Side-chain swaps in a nanobody against a bacterial DUF4143 domain-containing protein

The target, a bacterial DUF4143 domain-containing protein: MASSKYYFFDVGVVSSLQGREFRTGTPEFGEAFETYFMHELTSYSDYVSGEPLSYWRSTTGFEVDFIIGDHTAVEVKAKENISPQDIKSLQALAEEKKLKRYLCVSLEPRLRRFGGVTVLPFREFLDALRNGEYA

The starting nanobody, numbered sequentially along its chain: QVQLQESGGGLVQAGGSLRLSCAASGSNFSSLYMGWYRQAPGKQRELVAVIHKRIPLYADSVKGRFTISRDNAKNTVYLQMDSLRPEDTAVYYCNAIEFGGSARRYWGQGTQVTVSS

Predicted complex (target, then binder):
């Protein structure tokens, strides 16, 4: 079962991000969002899945924030409207066709697809992660 | 490899304050994701506070009472704990995540904080 410290962080931190005076789209909110996901994903890797957590960088300078195991790429964008520019790195990685999934975790309210990339709400991502849906 | 050394724990009366320190060595400190966790007797370890650069995050149970900060010149992260309650009694652990190709987590040995009524 999932670690309780992983569960507690999700409940407390998510509530804090939503209730803070930080506004979405600010650098401060983005930094907090990234810090949250680094700790959350690392805890999942260490205590739930046992799978490594890494990042990807192309020789041309594209970067993707997280690779879970050998199957799921995750880019985290603290934005309510994801543009094609926001997912260019993830699309570049998706062209290599080596992973099962290419996810952009965002503040959008609904899941949508962008070719080989899925843009989804962060809460939906976290629920799926905890339920083992990305294994 | 990253080594972490906590200090500053002890016995304090409810309503009091305590400042924990965690000195890090063996890596580029400014790039580390730092945090504090705690484990009370009979409970699972839980996250208390985290920080990467400037913006901290807190568990709801400590928000408004605890402050995490870092001093990159001293390779040290701090946890200022104010308005302490008996429920804050736990072993407090410093945590670092190094992300250089893949994520690697490091723990300190822990420091005891005991809050008496």
């Amino acid at each position: 079962m999932a670690s309780s410290k992983y569960y507690f962080f999700d409940v407390g931190v998510v509530s804090s991000l939503q209730g803070r005076e930080f506004r979405t789209g600010t650098p401060e909110f983005g930094e907090a969002f990234e810090t949250y996901f680094m700790h959350e994903l690392t805890s999942y890797s260490d205590y739930v899945s046992g799978e490594p957590l890494s990042y990807w960088r192309s020789t041309t300078g594209f970067e993707v924030d997280f690779i879970i195991g050998d199957h799921t790429a995750v880019e985290v964008k603290a934005k309510e409207n994801i543009s094609p520019q926001d997912i260019k790195s993830l699309q570049a990685l998706a062209e290599e066709k080596k992973l099962k999934r290419y996810l952009c975790v965002s503040l959008e309210p609904r899941l949508r697809r962008f070719g080989g990339v899925t843009v989804l709400p962060f809460r939906e991502f976290l629920d799926a992660l905890r339920n083992g849906e990305y294994a | 490899q990253v080594q972490l050394q906590e200090s500053g724990g002890g016995l304090v009366q409810a309503g009091g304050s305590l400042r924990l320190s965690c000195a890090a060595s063996g890596s580029n400190f400014s790039s580390l994701y730092m945090g504090w966790y705690r484990q009370a007797p009979g409970k699972q370890r839980e996250l208390v506070a985290v920080i990467h650069k400037r913006i901290p995050l807190y568990a709801d149970s400590v928000k408004g009472r605890f402050t995490i900060s870092r001093d990159n010149a001293k390779n040290t992260v701090y946890l200022q704990m104010d308005s302490l309650r008996p429920e804050d009694t736990a072993v407090y652990y410093c945590n670092a995540i190094e992300f250089g190709g893949s994520a690697r987590r490091y723990w300190g040995q822990g420091t005891q904080v005991t809050v008496s009524s």

Every structure and binding effect described here is computed, and none has been measured.

Problem. Gly101, in the binder's CDR3 loop, only grazes target Ser54 and Tyr55. How does G101T compare with the starting design?

Solution. It is superior by the score and becomes the working design. Thr101 brushes the same residues plus target Leu53, while binder Arg54 loses its salt bridge to target Glu31. These contacts do not explain the gain, though replacing a flexible glycine may steady the loop.

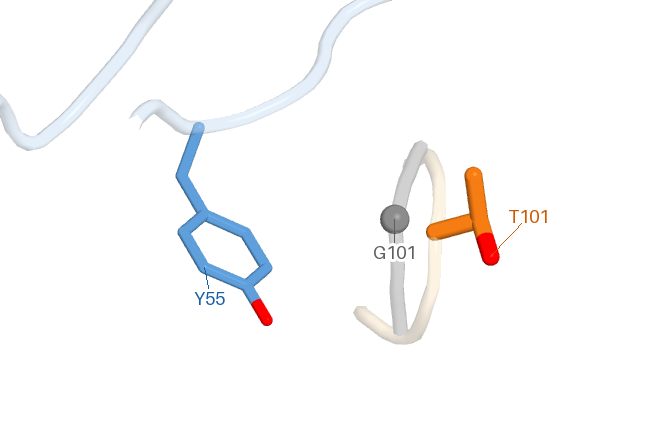
G101T beside target Tyr55, with the old side chain gray, the new one orange and the target blue. These views use one predicted model apiece and draw its polar contacts as dashes; the text counts only contacts that most of the models share.

Problem. In the binder's CDR2, Arg54 makes a backbone hydrogen bond to target Glu31, and Pro56 has no lasting contact. What does R54T+P56T do?

Solution. The calculation strongly disfavors it and finds no reliable binding arrangement. Proline restricts the backbone, so its loss may unsettle the loop, but this pair cannot assign the blame.

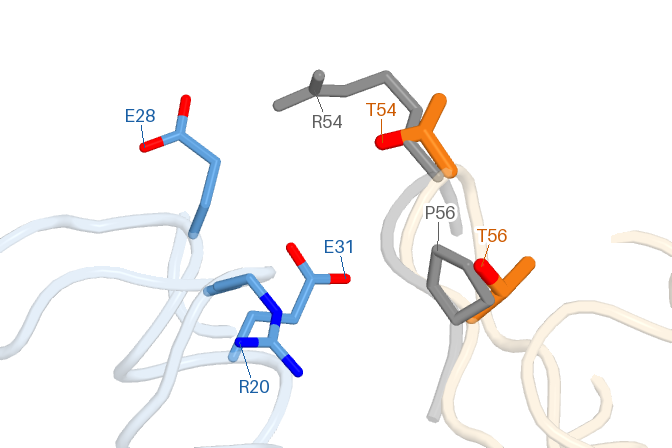
R54T+P56T with target Arg20, Glu28 and Glu31.

Problem. Binder Tyr58 skims target Val13, while binder Phe99 lies against target Met38, Leu53, Ser54, Tyr55 and Phe66. How does Y58R+F99I fare?

Solution. This variant is inferior by the score. Arg58 finds no steady partner, and Ile99 keeps only Met38. Isoleucine may be too short to span this patch, with no polar group to compensate, though the other swap could contribute.

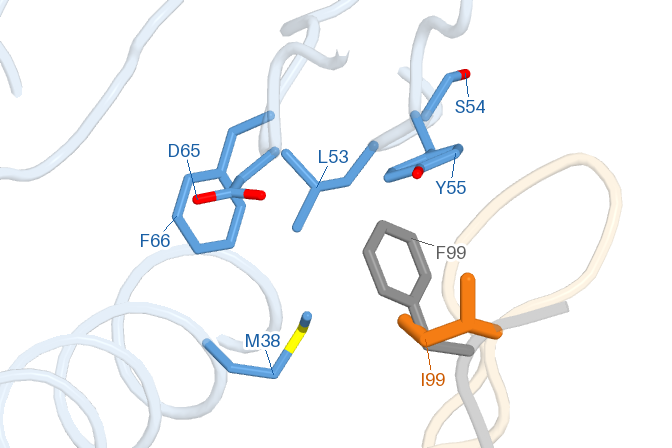
F99I among target Met38, Leu53, Ser54, Tyr55, Asp65 and Phe66.

Problem. Binder His52 rests on target Thr35, near the backbone bond from binder Arg54 to target Glu31. What follows from H52Y+R54T?

Solution. The variant is far inferior by the score, and no dependable complex emerges. With no new contacts to inspect, the cause stays open, and neither swap can be judged alone.

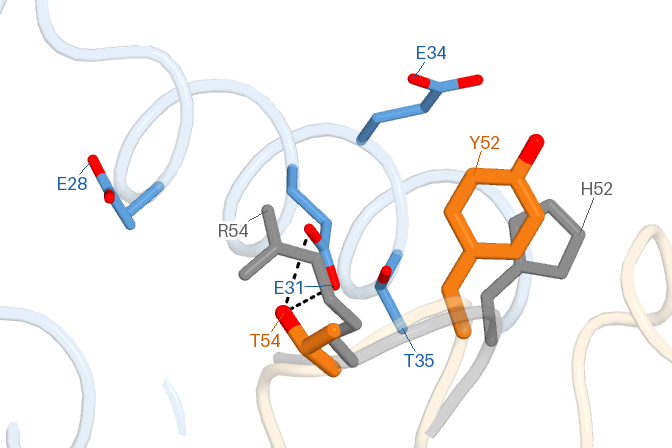
H52Y+R54T near target Glu28, Glu31, Glu34 and Thr35.

Problem. Binder Arg105 lies on target Thr42, hydrogen-bonds to Ser43 and the His39 backbone, and forms a salt bridge with Asp46. Binder Arg54 still has its backbone bond to target Glu31. Where does R54T+R105T land?

Solution. The calculation favors it, and both swaps enter the working design. Thr54 keeps the backbone bond and adds a side-chain hydrogen bond to Glu31, while Thr105 makes just a hydrogen bond to Asp46. Short hydroxyl side chains may suit these carboxylates because they have less motion to give up than arginine. The credit cannot be divided, but R54T evidently does not doom a variant by itself.

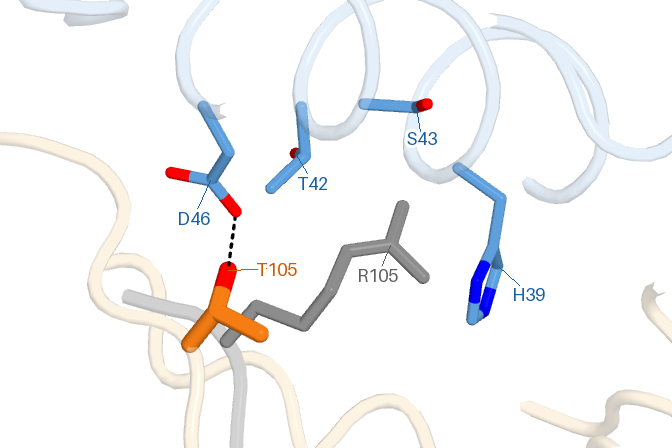
R105T with target His39, Thr42, Ser43 and Asp46.

Problem. Binder Pro56 makes no persistent contact with the target. What happens with P56I alone?

Solution. By the score it is far inferior, with no trustworthy placement on the target. Both variants that remove this proline have lost the modelled complex, which suggests that it shapes CDR2 so that its neighbours can reach the target.

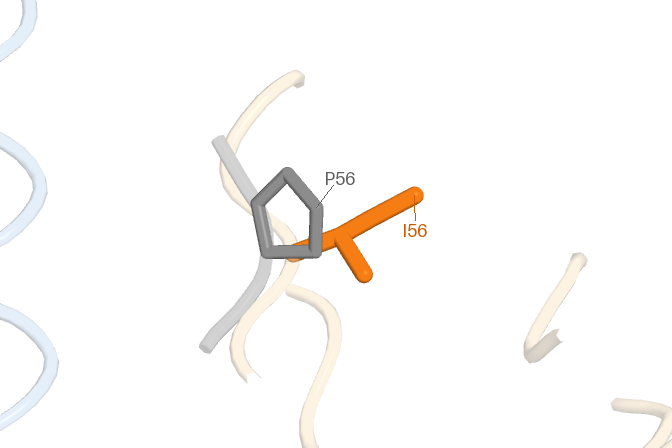
P56I, with no target residue near enough to draw.

Problem. Tyr33, in the binder's CDR1, hydrogen-bonds to target Glu34 and presses against Glu34, Thr35 and Met38. Binder Leu57 nestles among target Leu17, Ala32, Thr35 and Tyr36. How is Y33N+L57H judged?

Solution. It is heavily disfavored by the calculation, which cannot settle on a complex. Asparagine lacks tyrosine's reach and broad ring, and histidine brings polar atoms to a largely hydrophobic patch. Either could be responsible.

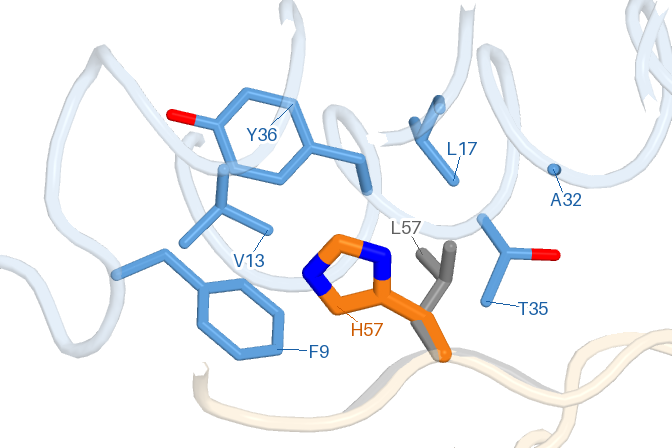
L57H, overlaid on the working design's pose, with target Phe9, Val13, Leu17, Ala32, Thr35 and Tyr36.

Problem. Binder Thr54 holds target Glu31 through both backbone and side chain. What is the effect of T54N?

Solution. The swap is inferior by the score. Asn54 has no stable contact, and binder Lys53 and Ile55 also lose their backbone bonds to Glu31, although binder His52 gains a hydrogen bond to it. Threonine seems to help arrange the whole turn around this carboxylate in a way that asparagine, though also small and polar, does not.

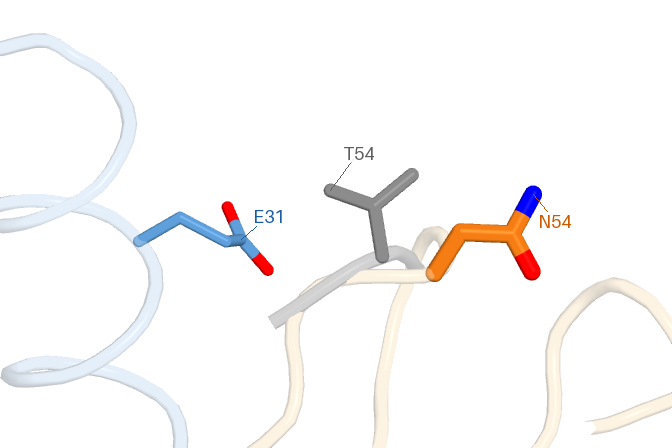
T54N beside target Glu31.

Problem. In the binder's CDR3, Asn95 just reaches target His39, and Phe99 covers target Met38, Ser54, Tyr55 and Phe66. What comes of N95I+F99K?

Solution. The score is about level, so the working design stays. Ile95 has no steady contact. Lys99 lies along Met38 and Tyr55 and forms a salt bridge with target Asp65, while several contacts elsewhere shift. A long, positive side chain may make up through charge what it loses in aromatic packing.

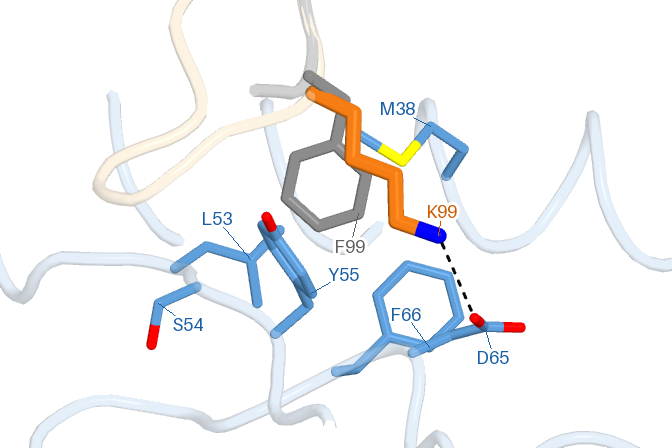
F99K with target Met38, Leu53, Ser54, Tyr55, Asp65 and Phe66.

Problem. Binder Val50 sits against target Thr35 and His39, and binder Ser102 lightly touches target Leu53 and Ser54. How does V50R+S102V compare?

Solution. The calculation disfavors it by a wide margin and offers no credible docking. A long, charged arginine probably fits badly in valine's snug place against the helix, though that swap is not tested separately.

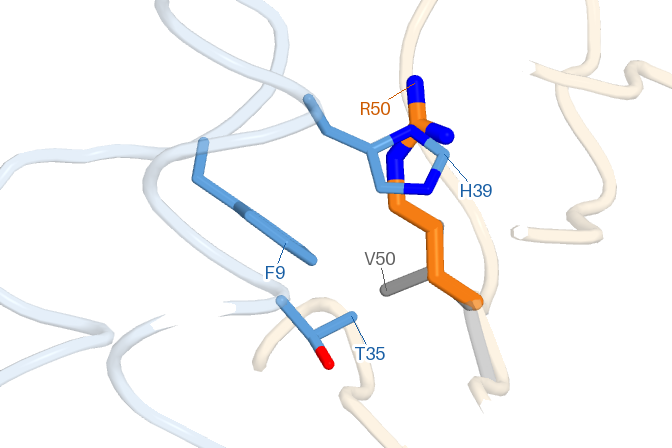
V50R, overlaid on the working design's pose, with target Phe9, Thr35 and His39.

Problem. Binder Ile97 fits against target Met38, His39 and Thr42, further along the helix whose Glu34, Thr35 and Met38 meet binder Tyr33. What about Y33N+I97F?

Solution. This pair is far inferior by the score, and its position on the target is uncertain. Asn33 is again a suspect, but phenylalanine could also be too bulky for isoleucine's space.

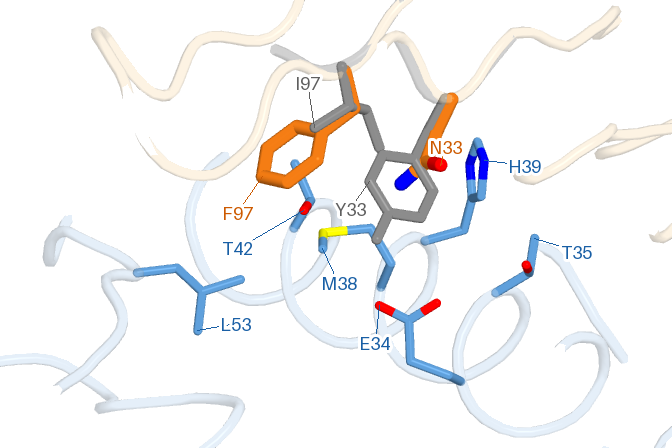
Y33N+I97F, overlaid on the working design's pose, with target Glu34, Thr35, Met38, His39, Thr42 and Leu53.

Problem. Binder Tyr33 bonds to target Glu34, and both it and binder Val50 lean on target Thr35. What does the calculation make of Y33E+V50S?

Solution. It strongly disfavors the variant, and no convincing complex forms. Glutamate would put a negative charge beside Glu34, and serine would offer less hydrophobic surface than valine. Every replacement of Tyr33 or Val50 has fared badly, though always alongside a second swap.

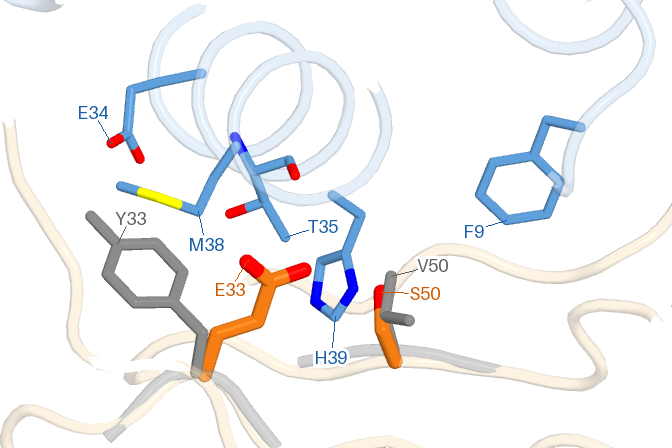
Y33E+V50S, overlaid on the working design's pose, with target Phe9, Glu34, Thr35, Met38 and His39.

Problem. Binder Phe99 contacts target Met38, Ser54, Tyr55 and Phe66, while binder Ser102 hardly meets target Leu53 and Ser54. How does F99R+S102I turn out?

Solution. It is superior by the score and becomes the working design. Arg99 stays against Met38, forms a salt bridge with target Glu34 and hydrogen-bonds to the backbone of target Asp65. Ile102 gains a hydrophobic contact with target Pro52. Either swap may supply the gain, but arginine, like lysine earlier, appears to suit a site flanked by acidic residues.

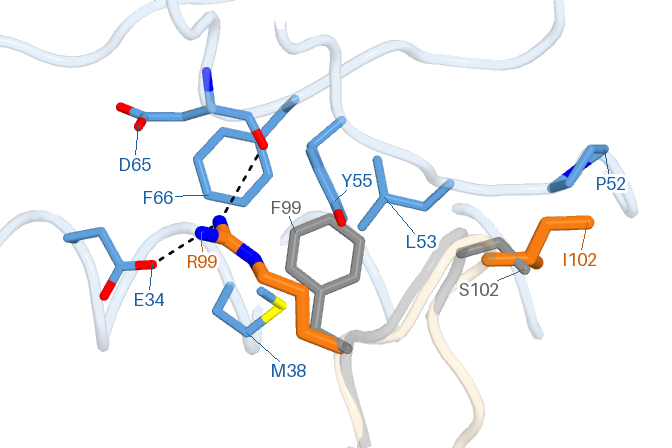
F99R+S102I with target Glu34, Met38, Pro52, Leu53, Tyr55, Asp65 and Phe66.

Problem. Binder Asn95 grazes target His39, and binder Thr105 hydrogen-bonds to target Asp46. What is the verdict on N95D+T105S?

Solution. The calculation disfavors it, even though Asp95 gains a hydrogen bond to His39 and Ser105 keeps the one to Asp46. Elsewhere, binder Thr54 loses its side-chain bond to target Glu31, and binder Leu57 leaves target Thr35. Those losses, or the cost of shielding a new charge from water, may outweigh the added bond.

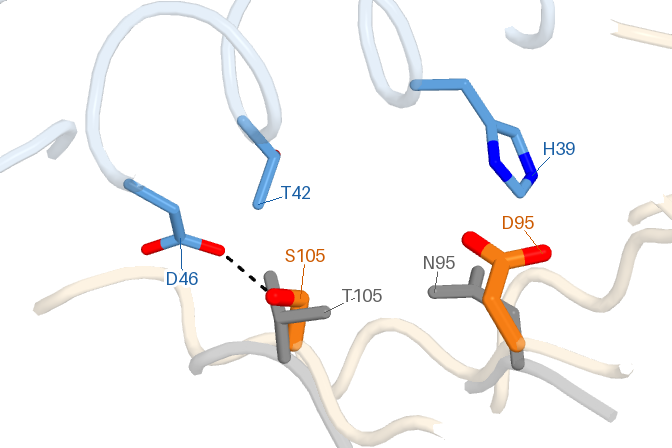
N95D+T105S with target His39, Thr42 and Asp46.

Problem. Binder His52 touches target Thr35, and binder Thr105 bonds to target Asp46. How does H52Y+T105R measure up?

Solution. The calculation has no clear preference, and the working design is retained. Tyr52 rests on Thr35 as histidine did, and Arg105 recovers its contacts with target His39, Thr42, Ser43 and Asp46. More contacts need not mean stronger predicted binding. Tyr52 is tolerated here alongside Thr54, so the earlier result for H52Y+R54T seems to depend on the rest of the sequence.

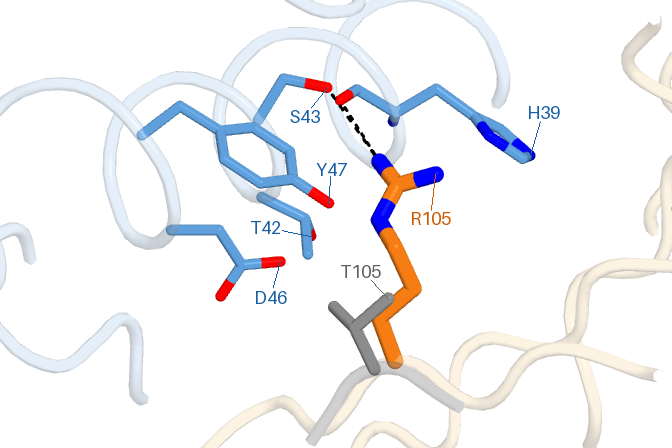
T105R with target His39, Thr42, Ser43, Asp46 and Tyr47.

Problem. Binder Ile55 tucks against target Phe22, Glu28, Glu31 and Ala32, with a backbone bond to Glu31. Binder Gly100 only brushes target Tyr55. What results from I55Y+G100W?

Solution. The variant is far inferior by the score. The binder's new Tyr55 keeps Glu28 and Glu31 but loses Phe22 and Ala32, and Trp100 still only brushes the target's Tyr55. The tyrosine ring probably cannot fill the hydrophobic recess as isoleucine does, and losing glycine may also strain CDR3.

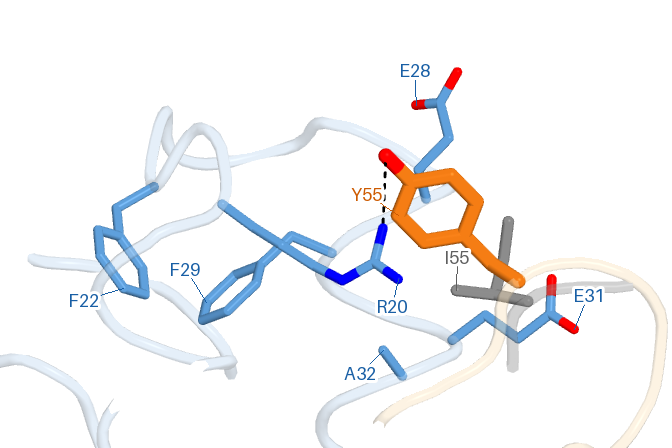
I55Y with target Arg20, Phe22, Glu28, Phe29, Glu31 and Ala32.

The best design overall carries R54T+F99R+G101T+S102I+R105T. It is far superior to the start by the score, and its interface is predicted with confidence.

Its sequence: QVQLQESGGGLVQAGGSLRLSCAASGSNFSSLYMGWYRQAPGKQRELVAVIHKTIPLYADSVKGRFTISRDNAKNTVYLQMDSLRPEDTAVYYCNAIERGTIARTYWGQGTQVTVSS

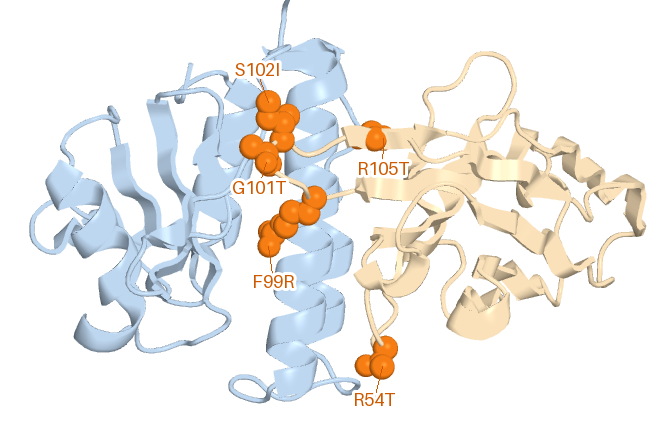
The whole final complex, with the target pale blue, the binder pale orange and the changed side chains as orange spheres.

The predictions favor a binder that covers the target helix running from Glu31 to Asp46, with hydrophobic side chains in the middle and polar partners for its acidic residues. Binder Tyr33, Val50 and Ile97 cover the face formed by target Thr35, Met38, His39 and Thr42. In CDR2, the calculation prefers aliphatic Ile55 and Leu57 against the hydrophobic surface around target Ala32, Thr54 to help hold target Glu31, and Pro56, apparently for loop shape.

In CDR3, the favored combination has a long, positive side chain at 99 between target Glu34 and Asp65, threonine at 101, and isoleucine at 102 against target Pro52. The backbone of binder Ala103 pairs with that of target Leu53, and position 105 offers a hydrogen-bond donor to target Asp46.

The predictions argue most directly against removing binder Pro56 or placing asparagine at 54. With less certainty, since these swaps came in pairs, they discourage shrinking Tyr33, making positions 50 or 57 polar, and putting aromatic rings in place of Ile55 or Ile97.